Client: What surface does this nanobody cover on its target, the (S)-ureidoglycine aminohydrolase cupin domain-containing protein from Gammaproteobacteria?

Target sequence: MKLVETQDVNAYEPPAHFGVSCVKIQGEETGLTKFWQGLSTFEADGGADWQYGAGTFGAETEKTYFVVEGEITVENEAGEQFVAGPQASISMLPNEKRKMWVSGGSKAVVLVTITAPNA

Starting nanobody: EVQLVESGGRLVRTGGSLRLSCAASGSTSSIAASGWFRQAPGKEREVVALIDLIEGLTWHADFVKGRFTISRDNAKNTVYLQMNSLKPEDTAVYYCAAQLAGEKDYYWGQGTQVTVSS

Modelled complex:
């Protein structure tokens, strides 16, 4: 059992992301083997470019966004857009190529859960 | 464009250790995944270890588990392969590979030779 305070974790900005500060709060470092959890704080103009289409490493993972604060939009490869405000959750299934951006005019805070790629 | 340059391959004795480096240059902020492949003479190229640079997910092939560890240094745009408990069967050319965000095709380095002697 490991407690993590987010202020004690070094932030990073993932590749193909912009206007965001991410902290990985639970995962391999805390003894998890099946999934990881992070908290992403997006500036009002922040987002992420295309991720995790078929054939990419990580494509077999399952991922969710849970919106803690603000509003985001997630777009899939078919061009469908899903707008999520606080307490909304979006699932991203294996091989679903997607991108996202902040769409509510203010910062967004998103809890991210992703499976480990050891399937 | 992305260019990958491997370094660190050399001759080592059985049981020895070696650290390979893969330095990326060019449009590196879009590299979403990286990894190490190897190819022994007369054999097909095989995946050794992969890292997802978005979430930090890692994967290692069963034949290297517990012996090899993939890692990264984001400040230097460099991915490493720490190789411990080396065996003659690990003798191969080791290639660094990378995928750009949302793209399935790999960019490849030139390869670095690792030779493990008895």
């Amino acid at each position: 059992m490991k407690l993590v305070e987010t202020q004690d974790v070094n932030a990073y900005e993932p590749p193909a992301h912009f206007g965001v500060s991410c902290v990985k709060i639970q995962g391999e470092e805390t003894g998890l083997t099946k999934f990881w959890q992070g908290l992403s704080t997006f500036e009002a103009d922040g987002g992420a470019d295309w991720q995790y289409g078929a054939g990419t490493f990580g494509a077999e993972t399952e991922k969710t966004y849970f919106v803690v604060e603000g509003e985001i939009t997630v777009e899939n490869e078919a061009g469908e857009q899903f707008v999520a405000g606080p307490q909304a959750s979006i699932s991203m299934l294996p091989n679903e190529k997607r991108k996202m951006w902040v769409s509510g005019g203010s910062k967004a805070v998103v809890l991210v859960t992703i499976t480990a790629p050891n399937a | 464009e992305v260019q990958l340059v491997e370094s660190g391959g050399r001759l080592v004795r059985t049981g020895g250790s070696l650290r390979l480096s893969c330095a990326a240059s060019g449009s590196t902020s879009s590299i979403a995944a990286s990894g190490w492949f190897r190819q022994a003479p007369g054999k097909e190229r095989e995946v050794v270890a992969l890292i997802d640079l978005i979430e930090g997910l890692t994967w290692h092939a069963d034949f290297v588990k517990g012996r090899f560890t993939i890692s990264r240094d984001n400040a230097k745009n460099t991915v490493y392969l720490q190789m411990n408990s080396l065996k003659p069967e690990d003798t191969a050319v080791y290639y660094c590979a990378a995928q750009l965000a949302g793209e399935k095709d790999y960019y490849w380095g030139q390869g670095t030779q690792v030779t493990v002697s008895s």

Consultant: Mostly loops. The target presents Pro15 and Ala16 on one and Tyr52 and Phe57 on another, alongside the strand residues Trp36 and Ile114. Numbering runs sequentially along each chain, with no antibody scheme. All structures and binding changes here are computational predictions, not laboratory observations. Each step is compared with the parent sequence, meaning the best design so far.

Client: What does I54V do in CDR2?

Consultant: Predicted affinity is about the same, so Ile54 stays. Isoleucine rests against the target's Gln51 and Tyr52, while the shorter valine meets Pro15 instead. One small contact seems to replace another.

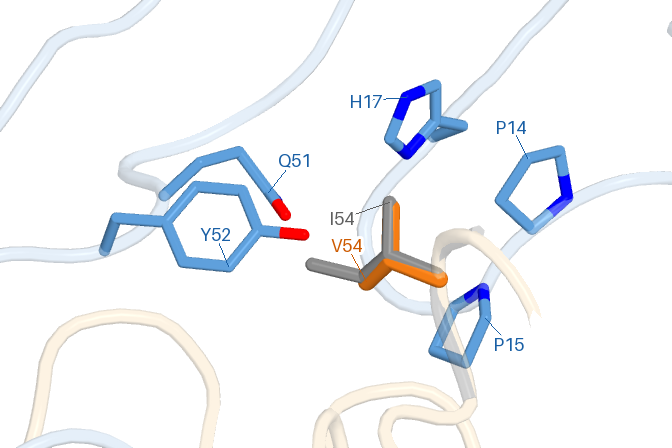
I54V, with the old side chain gray, the new one orange, and target Pro14, Pro15, His17, Gln51 and Tyr52 blue. Dashes in these pictures mark polar contacts in a single prediction; a bond that most other predictions lack is treated as absent in the text.

Client: And E103S, in CDR3?

Consultant: It leaves predicted binding essentially unchanged and is not kept. Glutamate and serine both only graze the target's Thr56, so the charge probably contributes little.

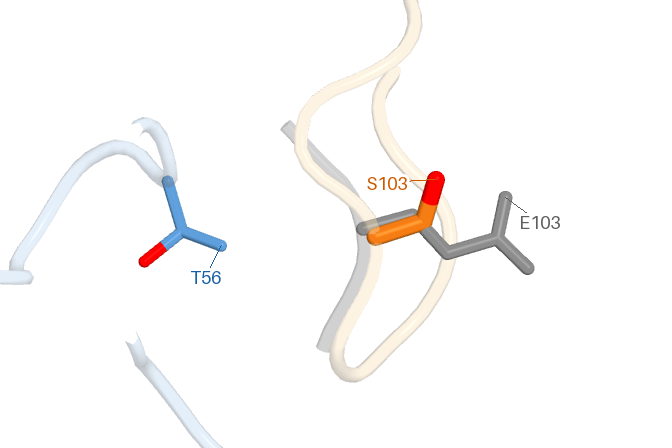
E103S beside target Thr56.

Client: What about its neighbour, K104Y?

Consultant: Predicted binding is weaker. Lys104, which stays, lies against the target's Gly55. Tyrosine cannot be placed reliably, so contacts do not explain the loss, though a rigid ring may suit this loop less than a flexible chain.

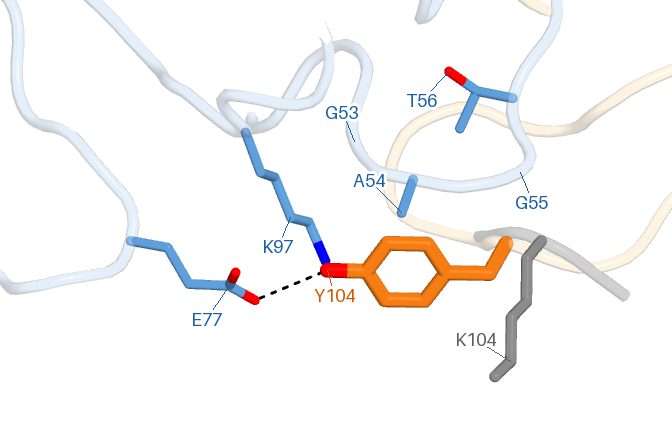
K104Y with target Ala54, Gly55, Thr56 and Lys97.

Client: How does I31Y+D52R fare, across CDR1 and CDR2?

Consultant: Predicted affinity is far lower, and the pair is dropped. The binder's Ile31 only brushes target Pro15, but its Asp52 hydrogen-bonds to target Tyr52 and sits against that ring and Phe57. Neither new residue has a dependable modelled position. Replacing a short, well-connected acid with a long cation is the likelier cause, but the substitutions are not tested separately.

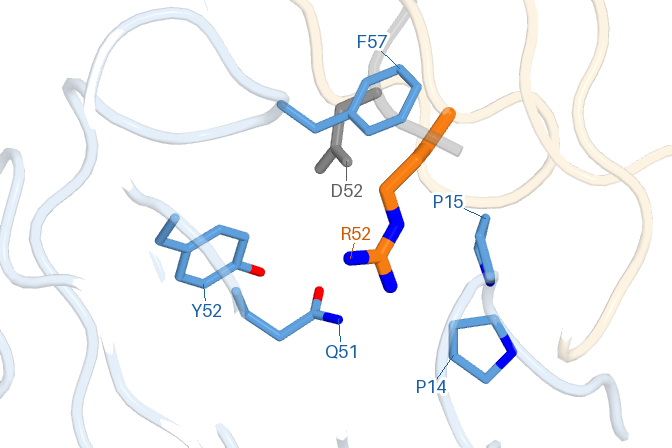
D52R among target Pro15, Gln51, Tyr52 and Phe57.

Client: What happens with A101F in CDR3?

Consultant: This step gives weaker predicted binding, so Ala101 remains. Alanine hardly reaches the target's Ala16 and Trp50, whereas phenylalanine presses on Ala16. Elsewhere, binder Leu50 gains target Ala119, and binder Glu55 trades Ile114 for Tyr12 and Tyr52. Two hydrogen bonds disappear, from the backbones of binder Ser29 and Gly102 to target Ala16 and Lys97. The ring may make room for itself by shifting the binder.

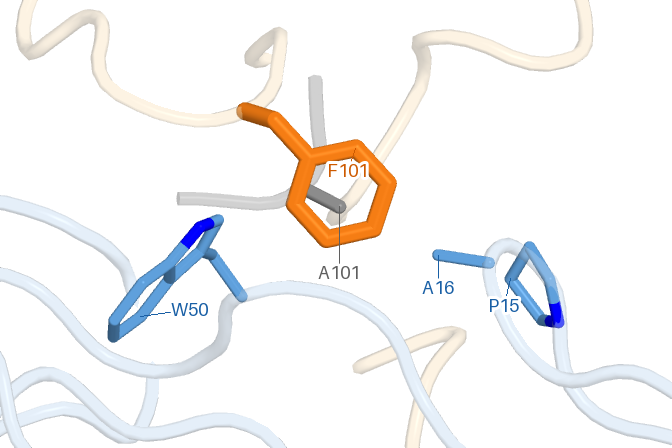
A101F near target Pro15, Ala16 and Trp50.

Client: Back in CDR2, what about I54R?

Consultant: There is no real change in predicted affinity, and isoleucine stays. Arginine stretches along the target's Pro14, Pro15, His17 and Tyr52, hydrogen-bonding to Gln51 and the Phe57 backbone. However, binder Asp52 stops packing against target Tyr52. That loss, or the cost of partly burying a charge, may cancel the gains.

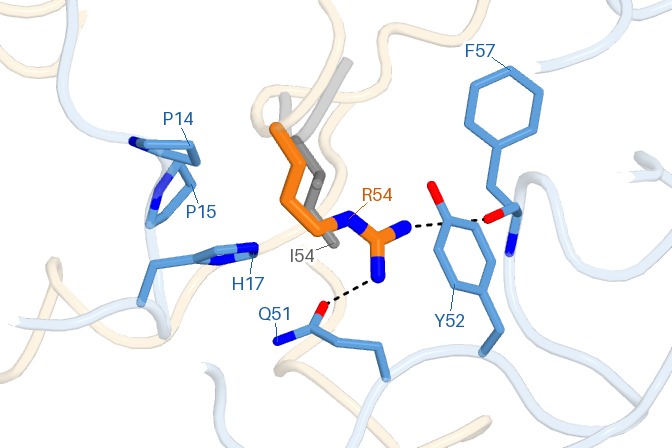
I54R with target Pro14, Pro15, His17, Gln51, Tyr52 and Phe57.

Client: What does S29M do in CDR1?

Consultant: Predicted binding holds level, so the parent sequence stands. Both residues make the same backbone-to-backbone hydrogen bond with the target's Ala16, and the longer side chain adds no contact.

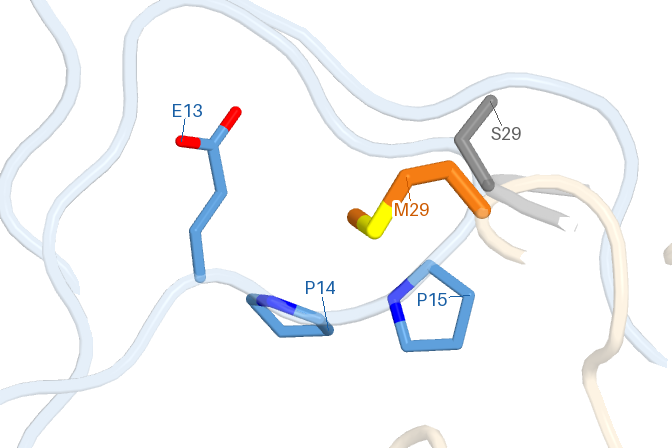
S29M near target Glu13, Pro14 and Pro15.

Client: And S29W?

Consultant: Predicted affinity is higher, and this becomes the parent sequence. Tryptophan keeps the backbone bond, lies against the target's Ala16 and His17, and hydrogen-bonds to the His17 backbone. Its broad ring seems to cover loop surface that serine and methionine leave unused.

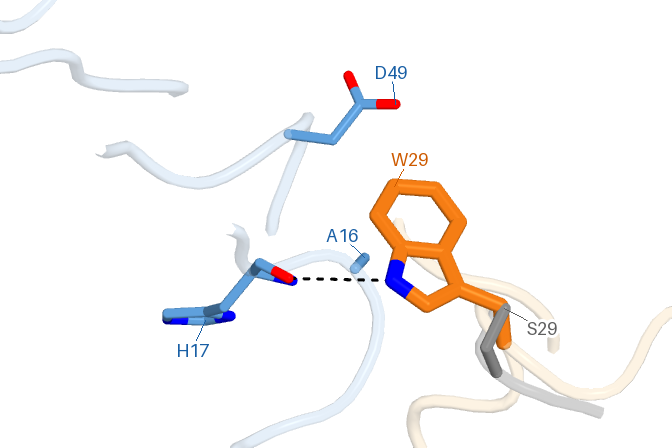
S29W beside target Ala16, His17 and Asp49.

Client: What follows from W29D?

Consultant: Weaker predicted binding, so Trp29 is retained. Aspartate preserves only the backbone bond to the target's Ala16. All four residues tried here make that bond, which suggests that tryptophan's advantage comes from its side chain.

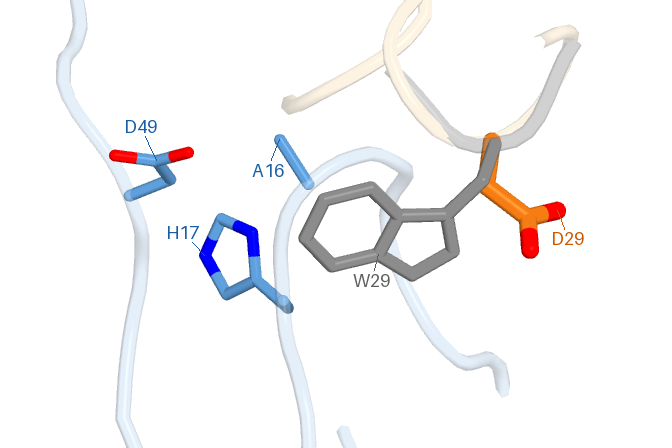
W29D beside target Ala16, His17 and Asp49.

Client: How about S30D, next door?

Consultant: Predicted affinity scarcely moves, and Ser30 stays. Either residue just skims the target's Pro15 and Ala16. Binder Glu55 picks up a contact with target Trp36, to no evident benefit.

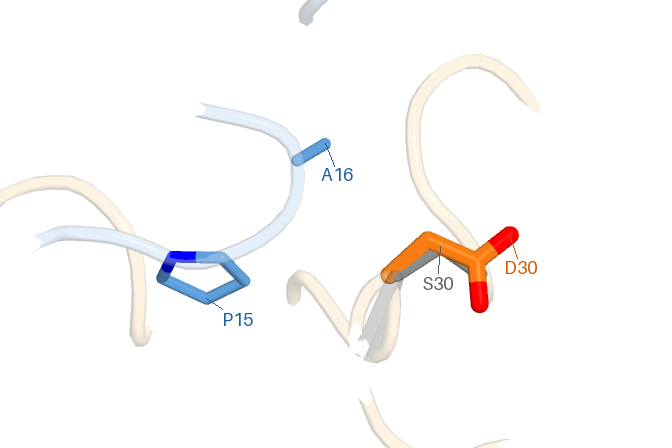
S30D with target Pro15 and Ala16.

Client: What about A33Y+Q99L, in CDR1 and CDR3?

Consultant: Together they lower predicted affinity, and neither is kept. Tyr33 touches the target's Phe57, as alanine does. Gln99 rests on target Thr56 and hydrogen-bonds to the backbone of Gly55 and Phe57, while leucine, lacking an amide, finds no lasting contact. Binder Trp29 also loses its bond to target His17, and binder Asp52 its hold on target Tyr52. Either the missing amide or crowding by the new tyrosine could be responsible.

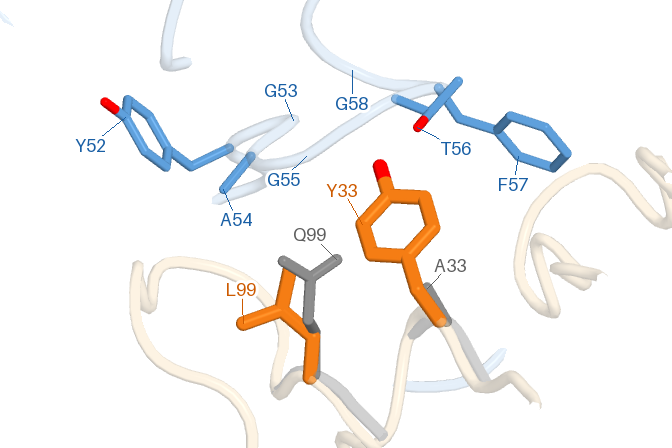
A33Y+Q99L along the target loop from Tyr52 to Gly58.

Client: And E55S+L57H, both in CDR2?

Consultant: Predicted binding is stronger, and both enter the parent sequence. Ser55 gives up glutamate's salt bridge to the target's Lys63 but still touches Ile114. His57 keeps leucine's contacts with target Trp36 and Pro117 and exchanges Ile114 for Ala116. A small neutral residue may be easier to bury beside this hydrophobic strand, or the flat ring may fit better. The credit belongs to the pair.

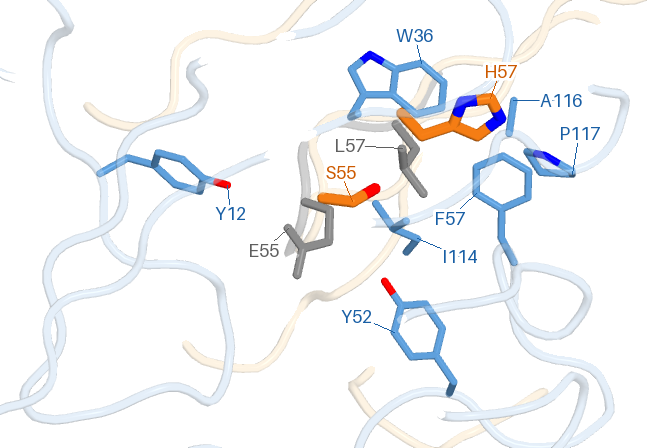
E55S+L57H with target Trp36, Ile114, Ala116 and Pro117.

Client: What does I51L do in the same loop?

Consultant: It makes little difference to predicted affinity and is set aside. Both isomers have only a glancing contact with the target's Phe57. Binder His57 loses target Ala116, apparently at little cost.

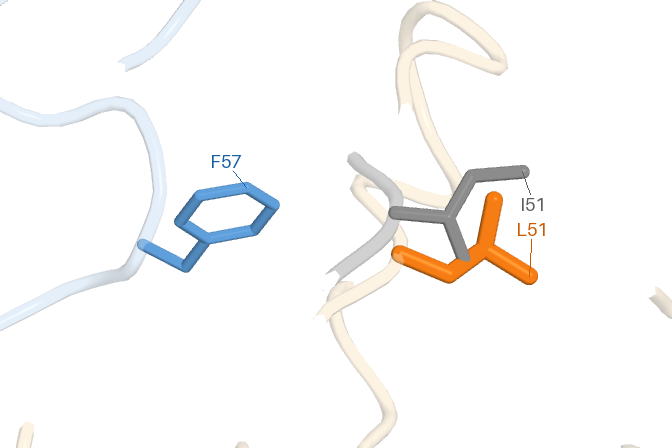
I51L near target Phe57.

Client: How does G56E fare, also in CDR2?

Consultant: It brings higher predicted affinity and is carried forward. Glycine is only just within reach of the target's Lys24, whereas glutamate lies against Tyr12. The added packing plausibly helps. Attraction to Lys24 is conceivable, but no salt bridge is modelled.

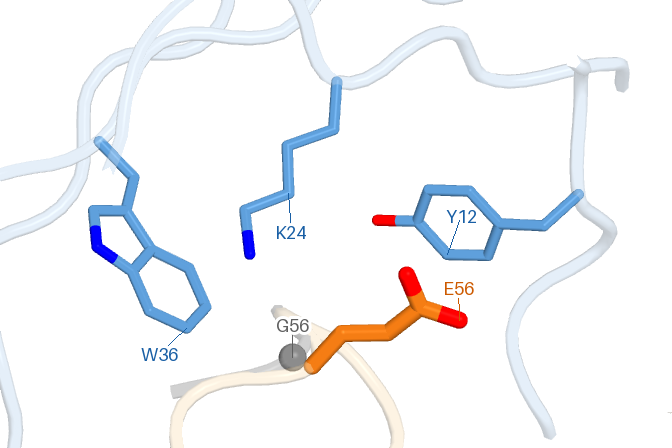
G56E with target Tyr12, Lys24 and Trp36.

Client: And H57M?

Consultant: Predicted binding is comparable, so His57 stays. Methionine touches the same target residues, Trp36, Ala116 and Pro117, and adds Ile114 and Thr115. The patch seems to accept either a polar ring or a flexible hydrophobic chain.

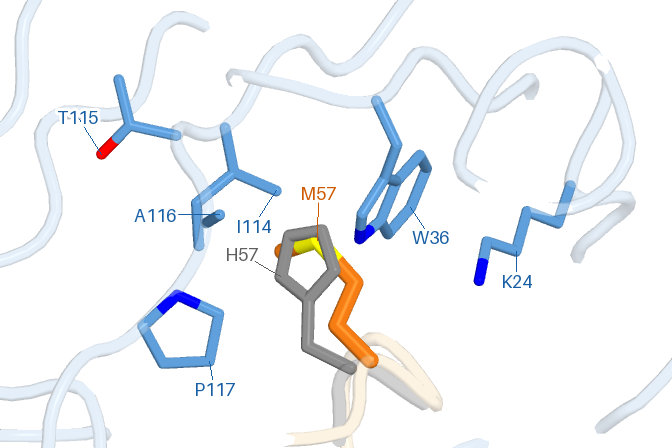
H57M with target Lys24, Trp36 and Ile114 through Pro117.

Client: What about L50V+W59Y, at the two ends of CDR2?

Consultant: Predicted binding is much weaker, and the parent sequence keeps Leu50 and Trp59. Both smaller residues still reach the target's Phe57, but tyrosine lacks the contacts that tryptophan now makes with Asn118 and Ala119. Looser packing around Phe57 and release of the target's tail could both matter, and neither substitution can be blamed alone.

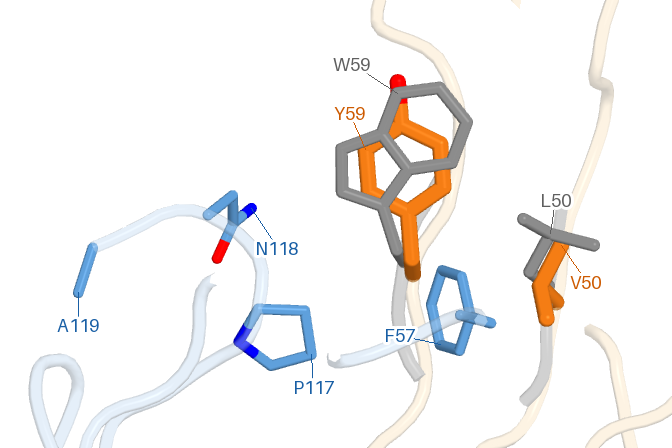
L50V+W59Y with target Phe57, Pro117, Asn118 and Ala119.

Client: Which design ranks highest overall?

Consultant: The one carrying S29W+E55S+G56E+L57H. Its predicted affinity is far higher than the starting nanobody's, and its interface is modelled with confidence.

Its sequence: EVQLVESGGRLVRTGGSLRLSCAASGSTWSIAASGWFRQAPGKEREVVALIDLISEHTWHADFVKGRFTISRDNAKNTVYLQMNSLKPEDTAVYYCAAQLAGEKDYYWGQGTQVTVSS

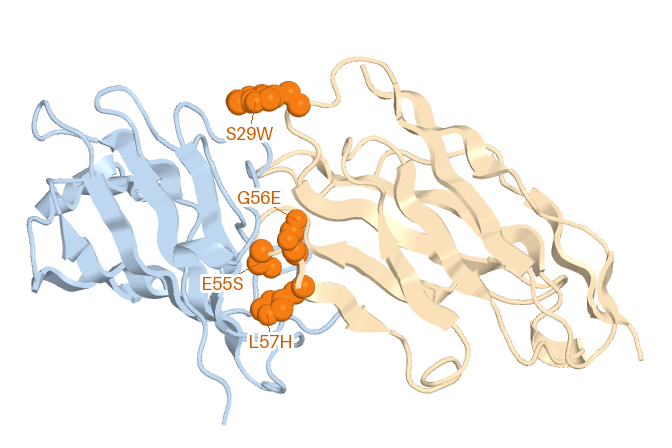
The whole complex, with the target pale blue, the binder pale orange and the side chains of S29W+E55S+G56E+L57H as orange spheres.

Client: So what does this target want from a binder?

Consultant: The predictions favor surrounding the target's Phe57 with the binder's small Ala33 and hydrophobic Leu50 and Trp59. They also favor polar partners for that loop: the short binder Asp52 for target Tyr52, and the amide of binder Gln99 for its backbone.

Around that core, they favor tryptophan at binder position 29, against target Ala16 and His17, although its extra hydrogen bond is absent from the final model. In CDR2 they prefer a small Ser55 paired with His57 near target Trp36, with methionine an equal alternative at 57, and Glu56 against target Tyr12. Binder positions 30, 51, 54 and 103 tolerate the substitutions tried.

The predictions argue against the aromatic replacements at binder positions 101 and 104, against shrinking 50 and 59 together, and against the pairs that remove Asp52 or Gln99. Extra contacts alone, as with binder Arg54 and Met57, do not ensure higher predicted affinity.